Client: The target is DUF5615 domain-containing protein: MAYRILCDENVDPHTVQYLEREGHEAIHVGQALALGVDDHEVAAYAHENEMVILTNDTDFLDPSLHPDRTVLFYTNNRIPAYELAALVAELTEYYPSQNDLPDELYLAEKNG

The starting nanobody is: EVQLVESGGGLVQAGGSLRLSCVASGIPIRLFRMAWYRQPPGNERDWVATIAGDDTDYADSVKGRFTVSRDNAKNTLYLQMNSLEPEDTATYYCWDRVHDIWGQGTLVTVSS

Predicted structure:
């Protein structure tokens, strides 16, 4: 039921703790690697550690960068961390296992 | 399982407008990359418009005349078609790119 999630550089770091409260494993790229690392290095880390990527960066939607890991993409840069984590948590209603996730999903607010 | 049903097609005079609907069942389409395609009589399917998250994109032939949108509460994708031309005559299909699922299509005929 739990996902393993790598939160990209621009994700509010508080999102990690909210994701963990929802039962996911989560780490921010600033903790796992460093801020400002190359997108290819982020994708490689996610691949090696079997993590989905949570990001607002369209570069991760390129299959050549992340061909076999799910990208959870959001566009609202002002979304509160707890709300972003809640959108991720909702996915388990439709995709109970991380292996069920398609290659990309868009996290849009239900009422936005 | 995702199912898509298009509606709203019909006969319209050149210069007129139509709004197509694509009602989805199953998983909320706000999560997906969705597209409109059209198949003119005797021709192959051509891409018309895409919506993913908050991003939209259009074929050059329809820019400024067509608008794709989504109503998350109704789980429905729309294509607003304005300033219709006889060349817009086609069967219009919605497509869930994430699961590779097509609707059955709705016919639009634009008469001069």

Consultant: Every structure and outcome here is computed rather than measured.

Client: Numbering sequentially along each chain, the first variant changes binder Pro28 to Leu and Phe32 to Ser, both in CDR1. The original residues rest on target Tyr94 and Leu105, respectively. Does this hurt binding?

Consultant: Yes, it hurts predicted binding. Leu28 still meets Tyr94, but Ser32 leaves Leu105 and only grazes target Tyr106. New hydrogen bonds from binder Asn72 to the backbone of target Glu109 and Lys110 don't compensate. Lost hydrophobic contact may be the cost, though neither substitution is isolated.

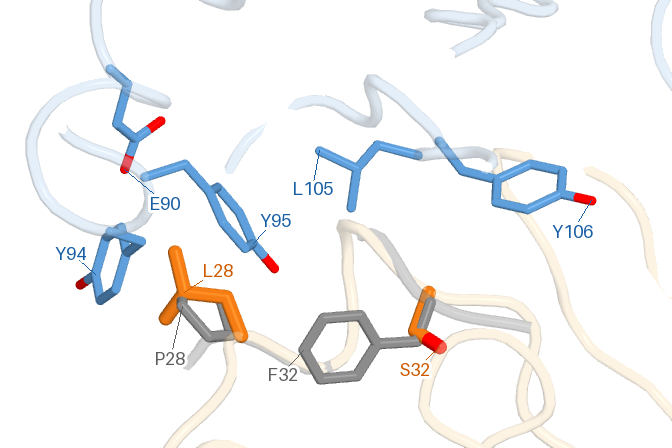
Pro28 to Leu and Phe32 to Ser, with old side chains gray, new ones orange, and target residues including Tyr94, Leu105 and Tyr106 blue. These views use one predicted model apiece and draw its polar contacts as dashes; some don't hold up in repeat predictions, and the text doesn't count them.

Client: Binder Gly53, in CDR2, just brushes target Tyr106. Does the Gly53 to Ser variant bind less well than the running best, still the starting design?

Consultant: Yes, it is predicted to bind far less well. No reliable bound arrangement emerges, so there are no contacts to explain the loss.

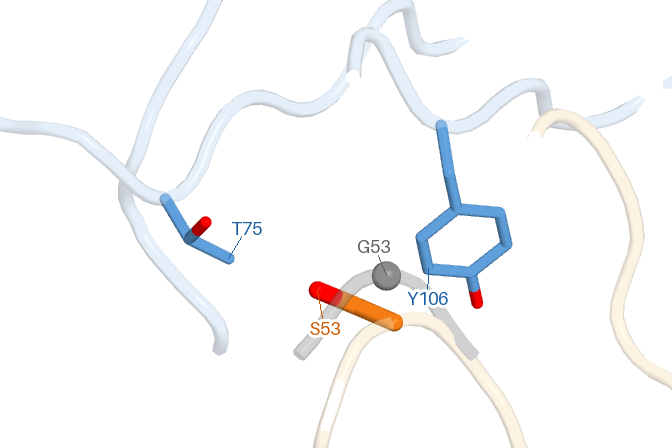
Gly53 to Ser, beside target Thr75 and Tyr106.

Client: In CDR1, Ile27 lies against target Tyr94 and Tyr95, while Arg30 forms a salt bridge with target Glu90 and leans on target Lys110. Is Ile27 to Leu with Arg30 to Asp likely to gain or lose affinity?

Consultant: Likely to lose a great deal, and the prediction cannot place the binder with confidence. Aspartate would face Glu90 with a like charge, a plausible cause, although the reshaped residue 27 could contribute.

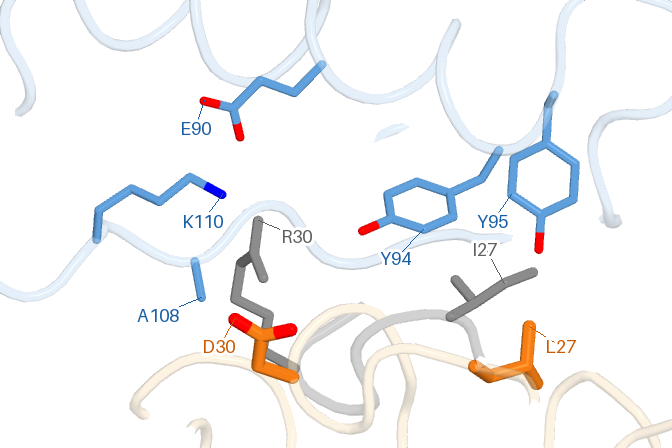
Ile27 to Leu and Arg30 to Asp, with target Glu90, Tyr94, Tyr95 and Lys110.

Client: I'm tempted to drop Gly53 to Phe with Val98 to Phe. The glycine skims target Tyr106, and the valine, in CDR3, sits on target Pro102. Would I miss a better binder?

Consultant: No, drop it; predicted binding falls sharply. There is no trustworthy complex to inspect, but either ring may be too bulky for its site.

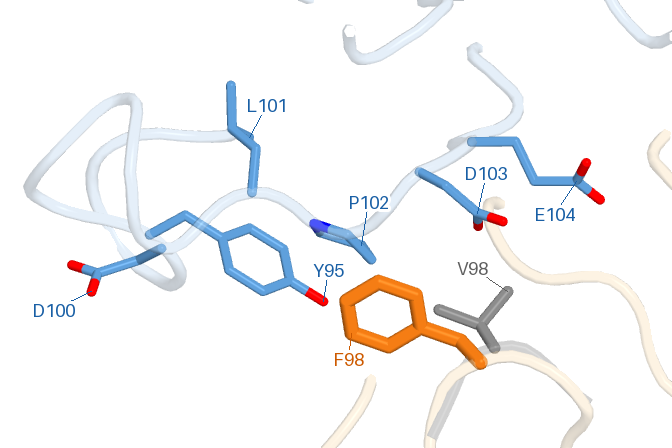
Val98 to Phe, laid onto the earlier design's pose, near target Tyr95, Pro102 and Glu104.

Client: Does Val98 to Thr, at that same contact with target Pro102, strengthen the binder's hold?

Consultant: Yes, it strengthens modelled binding, and this variant becomes the running best. Thr98 still sits on Pro102. Threonine keeps valine's branched shape while swapping a methyl for a hydroxyl, which might suit a partly exposed site, but no new contact accounts for the gain.

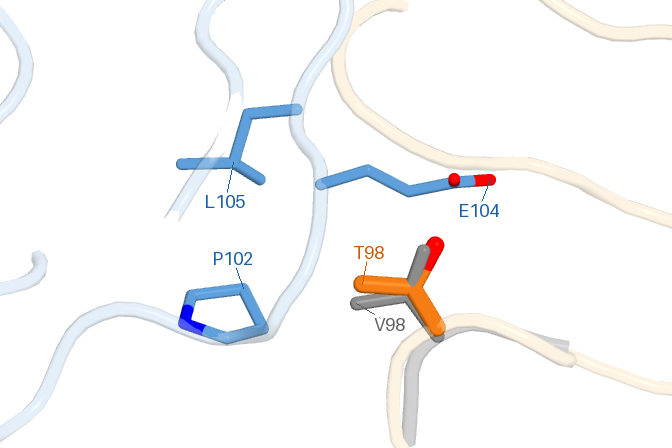
Val98 to Thr, with target Pro102, Glu104 and Leu105.

Client: Asp54, in CDR2, hydrogen-bonds to target Thr75. What does Asp54 to Asn do to affinity?

Consultant: It leaves predicted affinity about where it was. Asn54 hardly reaches Thr75, suggesting that neither the hydrogen bond nor the negative charge matters much. The running best keeps Asp54.

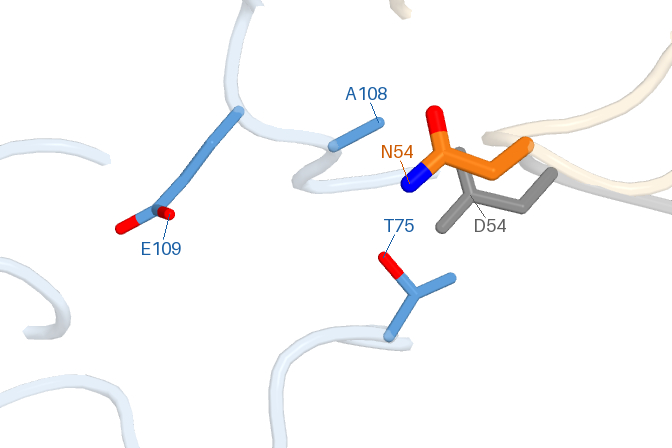
Asp54 to Asn, near target Thr75, Ala108 and Glu109.

Client: Binder Phe32 rests on target Leu105, and binder Gly53 grazes target Tyr106. Does Phe32 to Ile with Gly53 to Ser hurt binding?

Consultant: No, computed binding is essentially unchanged, and neither is carried forward. Ile32 lightly touches target Leu105 and Tyr106, Ser53 brushes target Thr75 and Tyr106, and binder Asp54 loses its hydrogen bond. Serine was very costly alone in the starting design, so its effect seems to depend on context, here Ile32 and Thr98. The contacts don't show why.

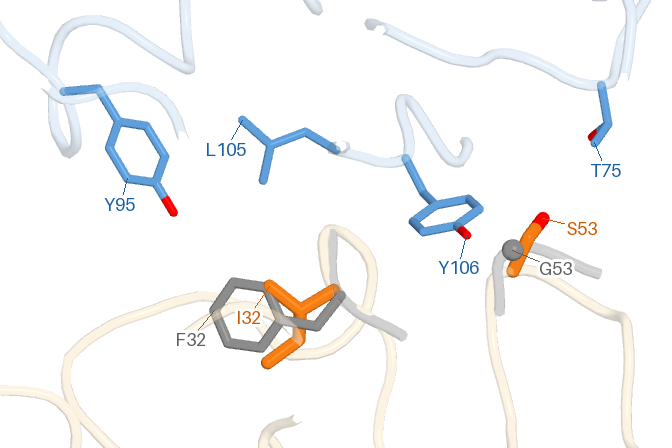
Phe32 to Ile and Gly53 to Ser, with target Thr75, Leu105 and Tyr106.

Client: Arg97, in CDR3, pairs with target Glu104 in the starting design but has no stable contact in the running best. Does the Arg97 to Ala variant bind less well?

Consultant: No, it is predicted to bind about as well. Ala97 finds no lasting partner either, so the arginine appears dispensable. The running best stands.

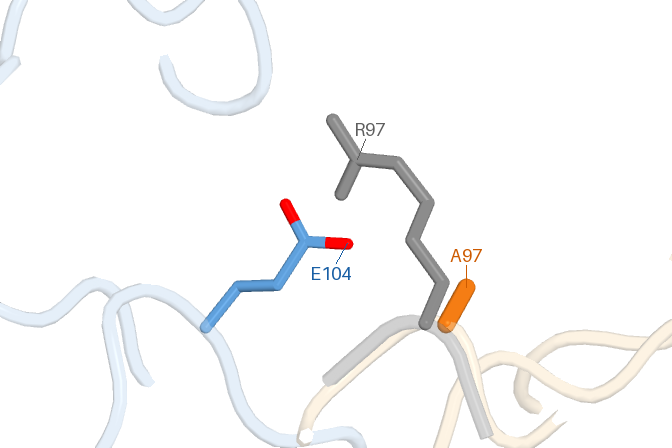
Arg97 to Ala, with target Glu104.

Client: Leu31, in CDR1, presses on target Leu91 and shares a backbone hydrogen bond with target Tyr106. Assess whether Leu31 to Tyr gains or loses affinity.

Consultant: It is expected to lose affinity. Tyr31 keeps the backbone bond and contacts target Leu91, Tyr94, Leu105 and Leu107. However, binder Ile27 comes away from target Tyr94 and Tyr95, and binder Arg33 loses its salt bridge to target Glu104. Accommodating the hydroxyl-tipped ring may shift the binder, costing more than the added contacts return.

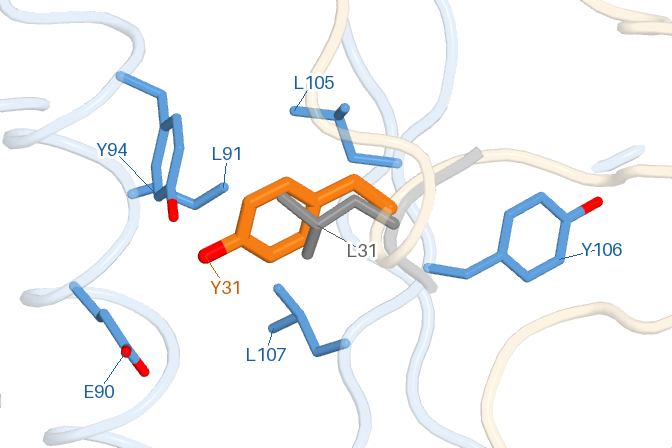
Leu31 to Tyr, among target Leu91, Tyr94, Leu105, Tyr106 and Leu107.

Client: Binder Arg30 now hydrogen-bonds to the backbone of target Ala108, besides meeting target Glu90 and Lys110. Would skipping Arg30 to Trp mean missing a better binder?

Consultant: No, predicted binding declines. Trp30 lies against target Tyr94 and Lys110 but makes neither the salt bridge nor the hydrogen bond. Binder Ile27 and His99 also lose their contacts in the target's Tyr94 and Tyr95 patch. Extra packing apparently cannot replace these interactions.

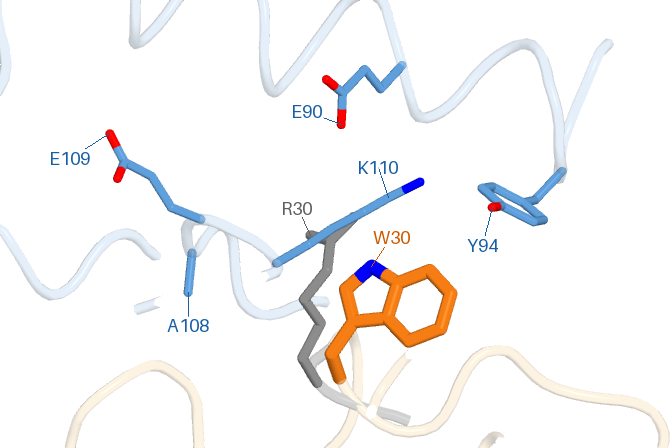
Arg30 to Trp, with target Glu90, Tyr94, Ala108 and Lys110.

Client: With binder Leu31 on target Leu91 and binder Gly53 beside target Tyr106, does Leu31 to Ala with Gly53 to Gln strengthen the hold?

Consultant: No, modelled binding gets much weaker, with no convincing docked position. Alanine probably gives up hydrophobic packing and glutamine may crowd the interface, but their effects can't be separated.

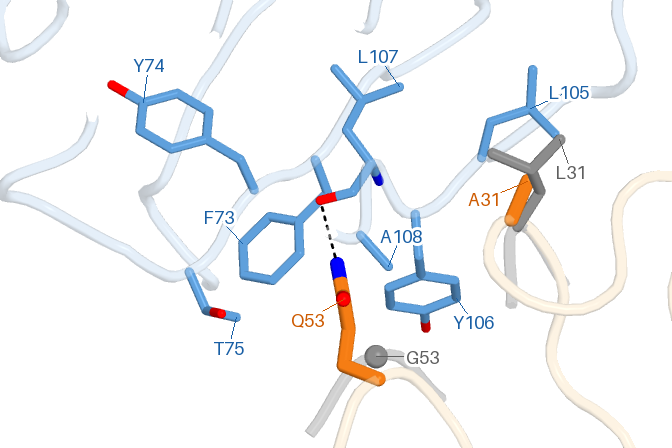
Leu31 to Ala and Gly53 to Gln, near target Phe73, Thr75, Leu105 and Tyr106.

Client: In CDR1, Phe32 contacts target Leu105, while Arg33 forms a salt bridge with target Glu104 and a hydrogen bond with target Tyr106. What does Phe32 to Leu with Arg33 to Thr do to affinity?

Consultant: It greatly reduces predicted affinity. Leu32 has no consistent contact, and Thr33 merely skims Tyr106. Binder Leu31 loses its backbone bond, and binder Asp54 its bond to target Thr75. Short, neutral threonine cannot replace the salt bridge, making it a suspect, though this pair alone can't settle that.

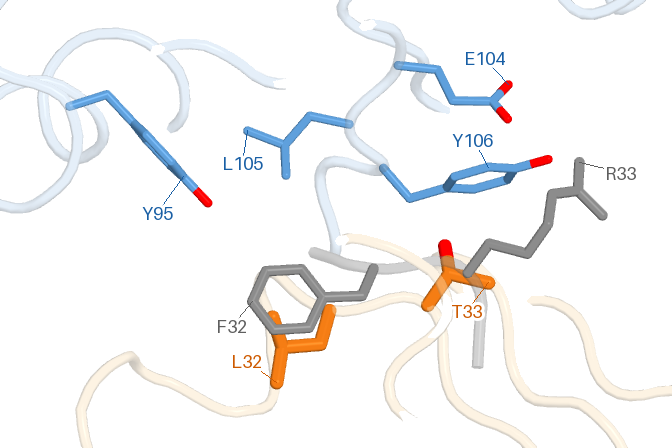
Phe32 to Leu and Arg33 to Thr, with target Glu104, Leu105 and Tyr106.

Client: Does Phe32 to Leu alone, replacing the ring on target Leu105, hurt binding?

Consultant: No, it is predicted to help, and Leu32 joins Thr98 in the running best. It only lightly touches target Leu105 and Tyr106, while binder Arg30 gains packing against target Ala108. Perhaps leucine lets the loop settle better. This also points to Arg33 to Thr as the damaging half of the previous pair.

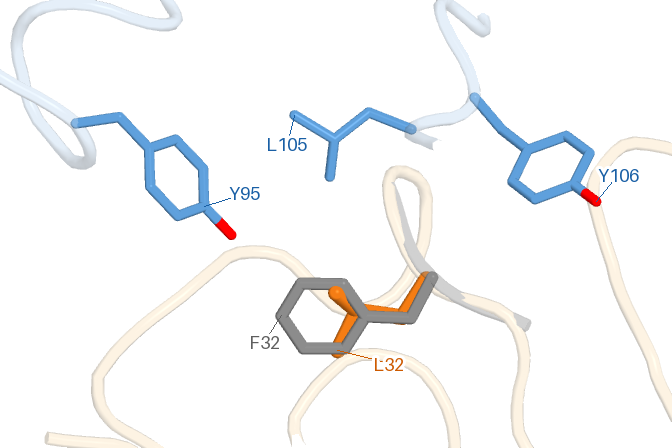
Phe32 to Leu, near target Tyr95, Leu105 and Tyr106.

Client: His99, in CDR3, hydrogen-bonds to target Tyr95. Does the His99 to Ile variant bind less well than the running best?

Consultant: Yes, far less well in the prediction, which yields no dependable complex. Isoleucine's side chain cannot hydrogen-bond, so the link to Tyr95 may be an important anchor.

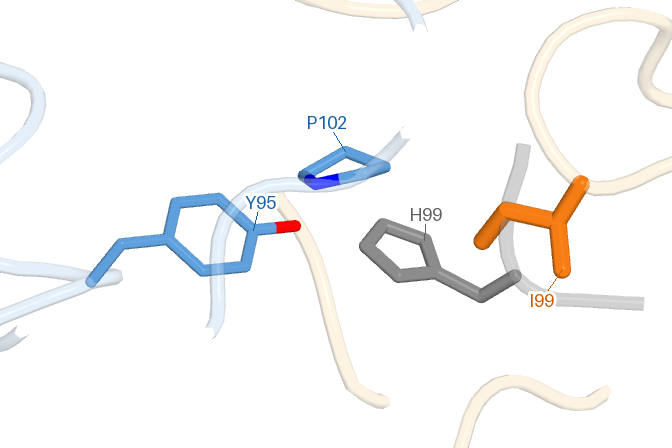
His99 to Ile, with target Tyr95 and Pro102.

Client: Binder Arg30 engages target Glu90, Ala108 and Lys110, although that lysine shares its positive charge. Is Arg30 to Tyr likely to gain or lose affinity?

Consultant: A large loss is expected. Tyr30 contacts target Leu87, Glu90 and Lys110, hydrogen-bonds to Glu90 and pairs its backbone with Ala108. Yet the salt bridge is gone, as is the backbone bond between binder Leu31 and target Tyr106. Pairing with Glu90 seems to outweigh any repulsion from Lys110.

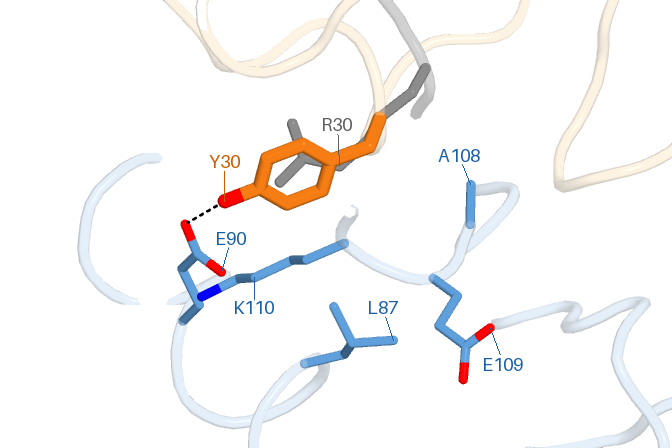
Arg30 to Tyr, with target Leu87, Glu90, Ala108 and Lys110.

Client: Binder Ile27 covers target Tyr94 and Tyr95, and binder Arg33 holds target Glu104 and Tyr106. If I drop Ile27 to Ala with Arg33 to Glu, do I miss a better binder?

Consultant: No, computed binding declines steeply. Ala27 scarcely reaches its two tyrosines, and Glu33 puts a negative charge beside Glu104. Both lost packing and repulsion plausibly contribute.

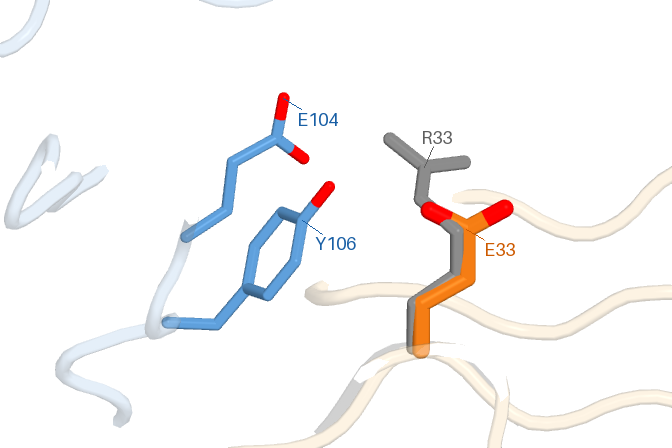
Arg33 to Glu, beside target Glu104 and Tyr106.

Client: Does Arg33 to Asn with Gly53 to Leu strengthen the hold? Both original residues meet target Tyr106, the glycine faintly, and the arginine also pairs with target Glu104.

Consultant: No, predicted binding is far weaker. Leu53 reaches target Phe73, Thr75, Tyr106 and Ala108, but Asn33 only brushes Tyr106, and binder Leu31 and Asp54 lose their hydrogen bonds. The same bonds vanish in the Thr33 variant, which implicates losing arginine, though crowding by leucine remains possible.

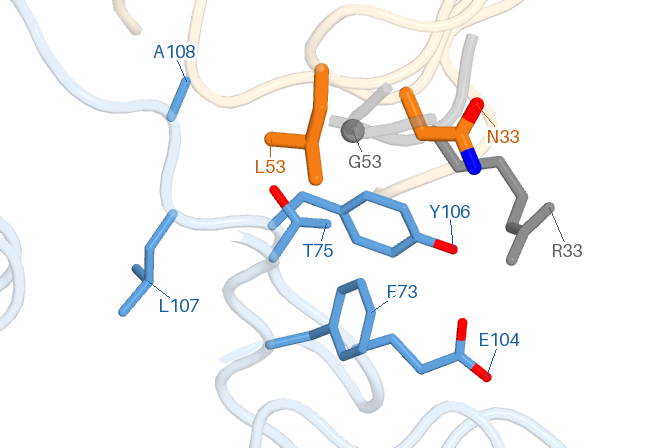
Arg33 to Asn and Gly53 to Leu, with target Phe73, Thr75, Glu104, Tyr106 and Ala108.

Client: Binder Leu31 still meets target Leu91 and Tyr106, and binder Arg97 has no stable partner. What does Leu31 to Phe with Arg97 to His do to affinity?

Consultant: It raises predicted affinity, and both enter the running best. Phe31 keeps the backbone bond and spreads across target Glu90, Leu91 and Tyr94, while His97 makes no lasting contact. Without tyrosine's hydroxyl, the ring may fill this site without disturbing its neighbours, but the gain can be assigned only to the pair.

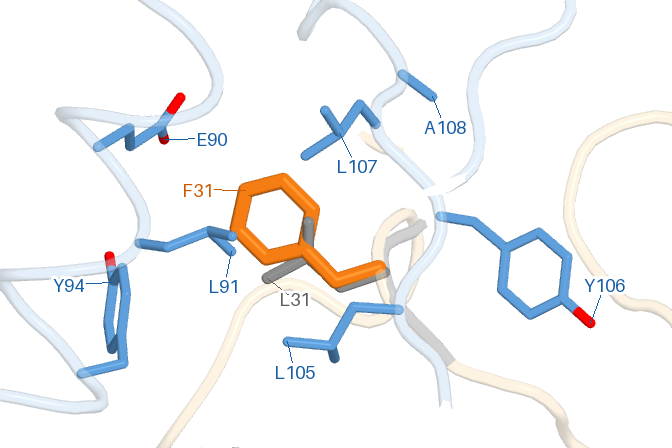
Leu31 to Phe, among target Glu90, Leu91, Tyr94 and Tyr106.

Client: With binder Phe31 against target Glu90, Leu91 and Tyr94, does Phe31 to Trp hurt binding?

Consultant: No, modelled binding is essentially unchanged. Trp31 keeps those contacts and the backbone bond and adds target Tyr95, while binder Asp54 loses packing against target Thr75. The site seems to accept a larger ring without rewarding it, so Phe31 stays.

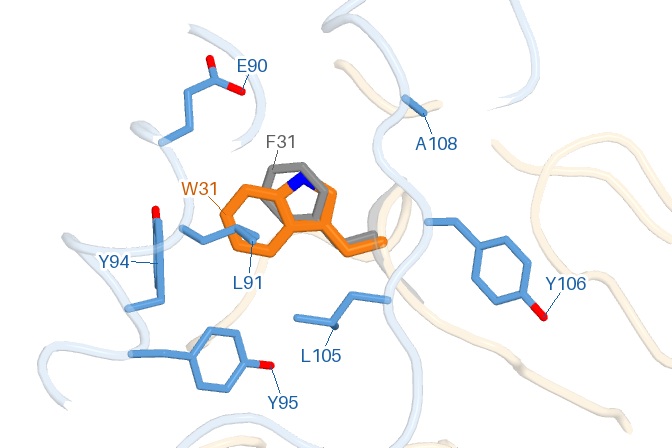
Phe31 to Trp, with target Glu90, Leu91, Tyr94, Tyr95 and Tyr106.

Client: Which design is best overall?

Consultant: The one carrying Leu31 to Phe, Phe32 to Leu, Arg97 to His and Val98 to Thr. It is predicted to bind far better than the start, with a confidently modelled interface: EVQLVESGGGLVQAGGSLRLSCVASGIPIRFLRMAWYRQPPGNERDWVATIAGDDTDYADSVKGRFTVSRDNAKNTLYLQMNSLEPEDTATYYCWDHTHDIWGQGTLVTVSS

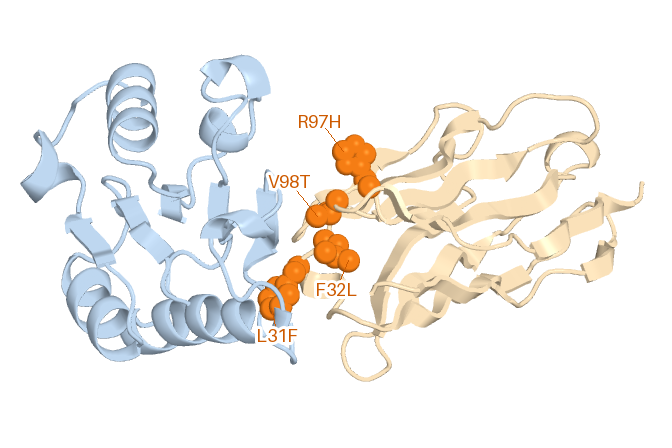
The whole final complex, with the target pale blue, the binder pale orange, and side chains that differ from the start as orange spheres.

Client: What does this target want from a binder?

Consultant: The predictions favor an interface carried by CDR1, with arginines at binder positions 30 and 33 pairing with target Glu90 and Glu104. Between them, they favor a large hydrophobic residue at 31, phenylalanine or tryptophan, lying on the target helix around Leu91 with its backbone bonded to the target strand at Tyr106. Binder Ile27 and Pro28 supply nonpolar contact with target Tyr94, though neither is changed alone, and binder His99 appears important for its hydrogen bond to target Tyr95.

Elsewhere on the binder, leucine is favored at 32 and threonine at 98, while 54 and 97 tolerate the substitutions tried. Glycine is safest at 53, where serine depends on context and larger residues appear only in pairs that fare badly. The predictions argue against replacing Arg30, Arg33 or His99, against tyrosine at 31, and against added bulk that gains packing at the expense of the salt bridges or the backbone bond.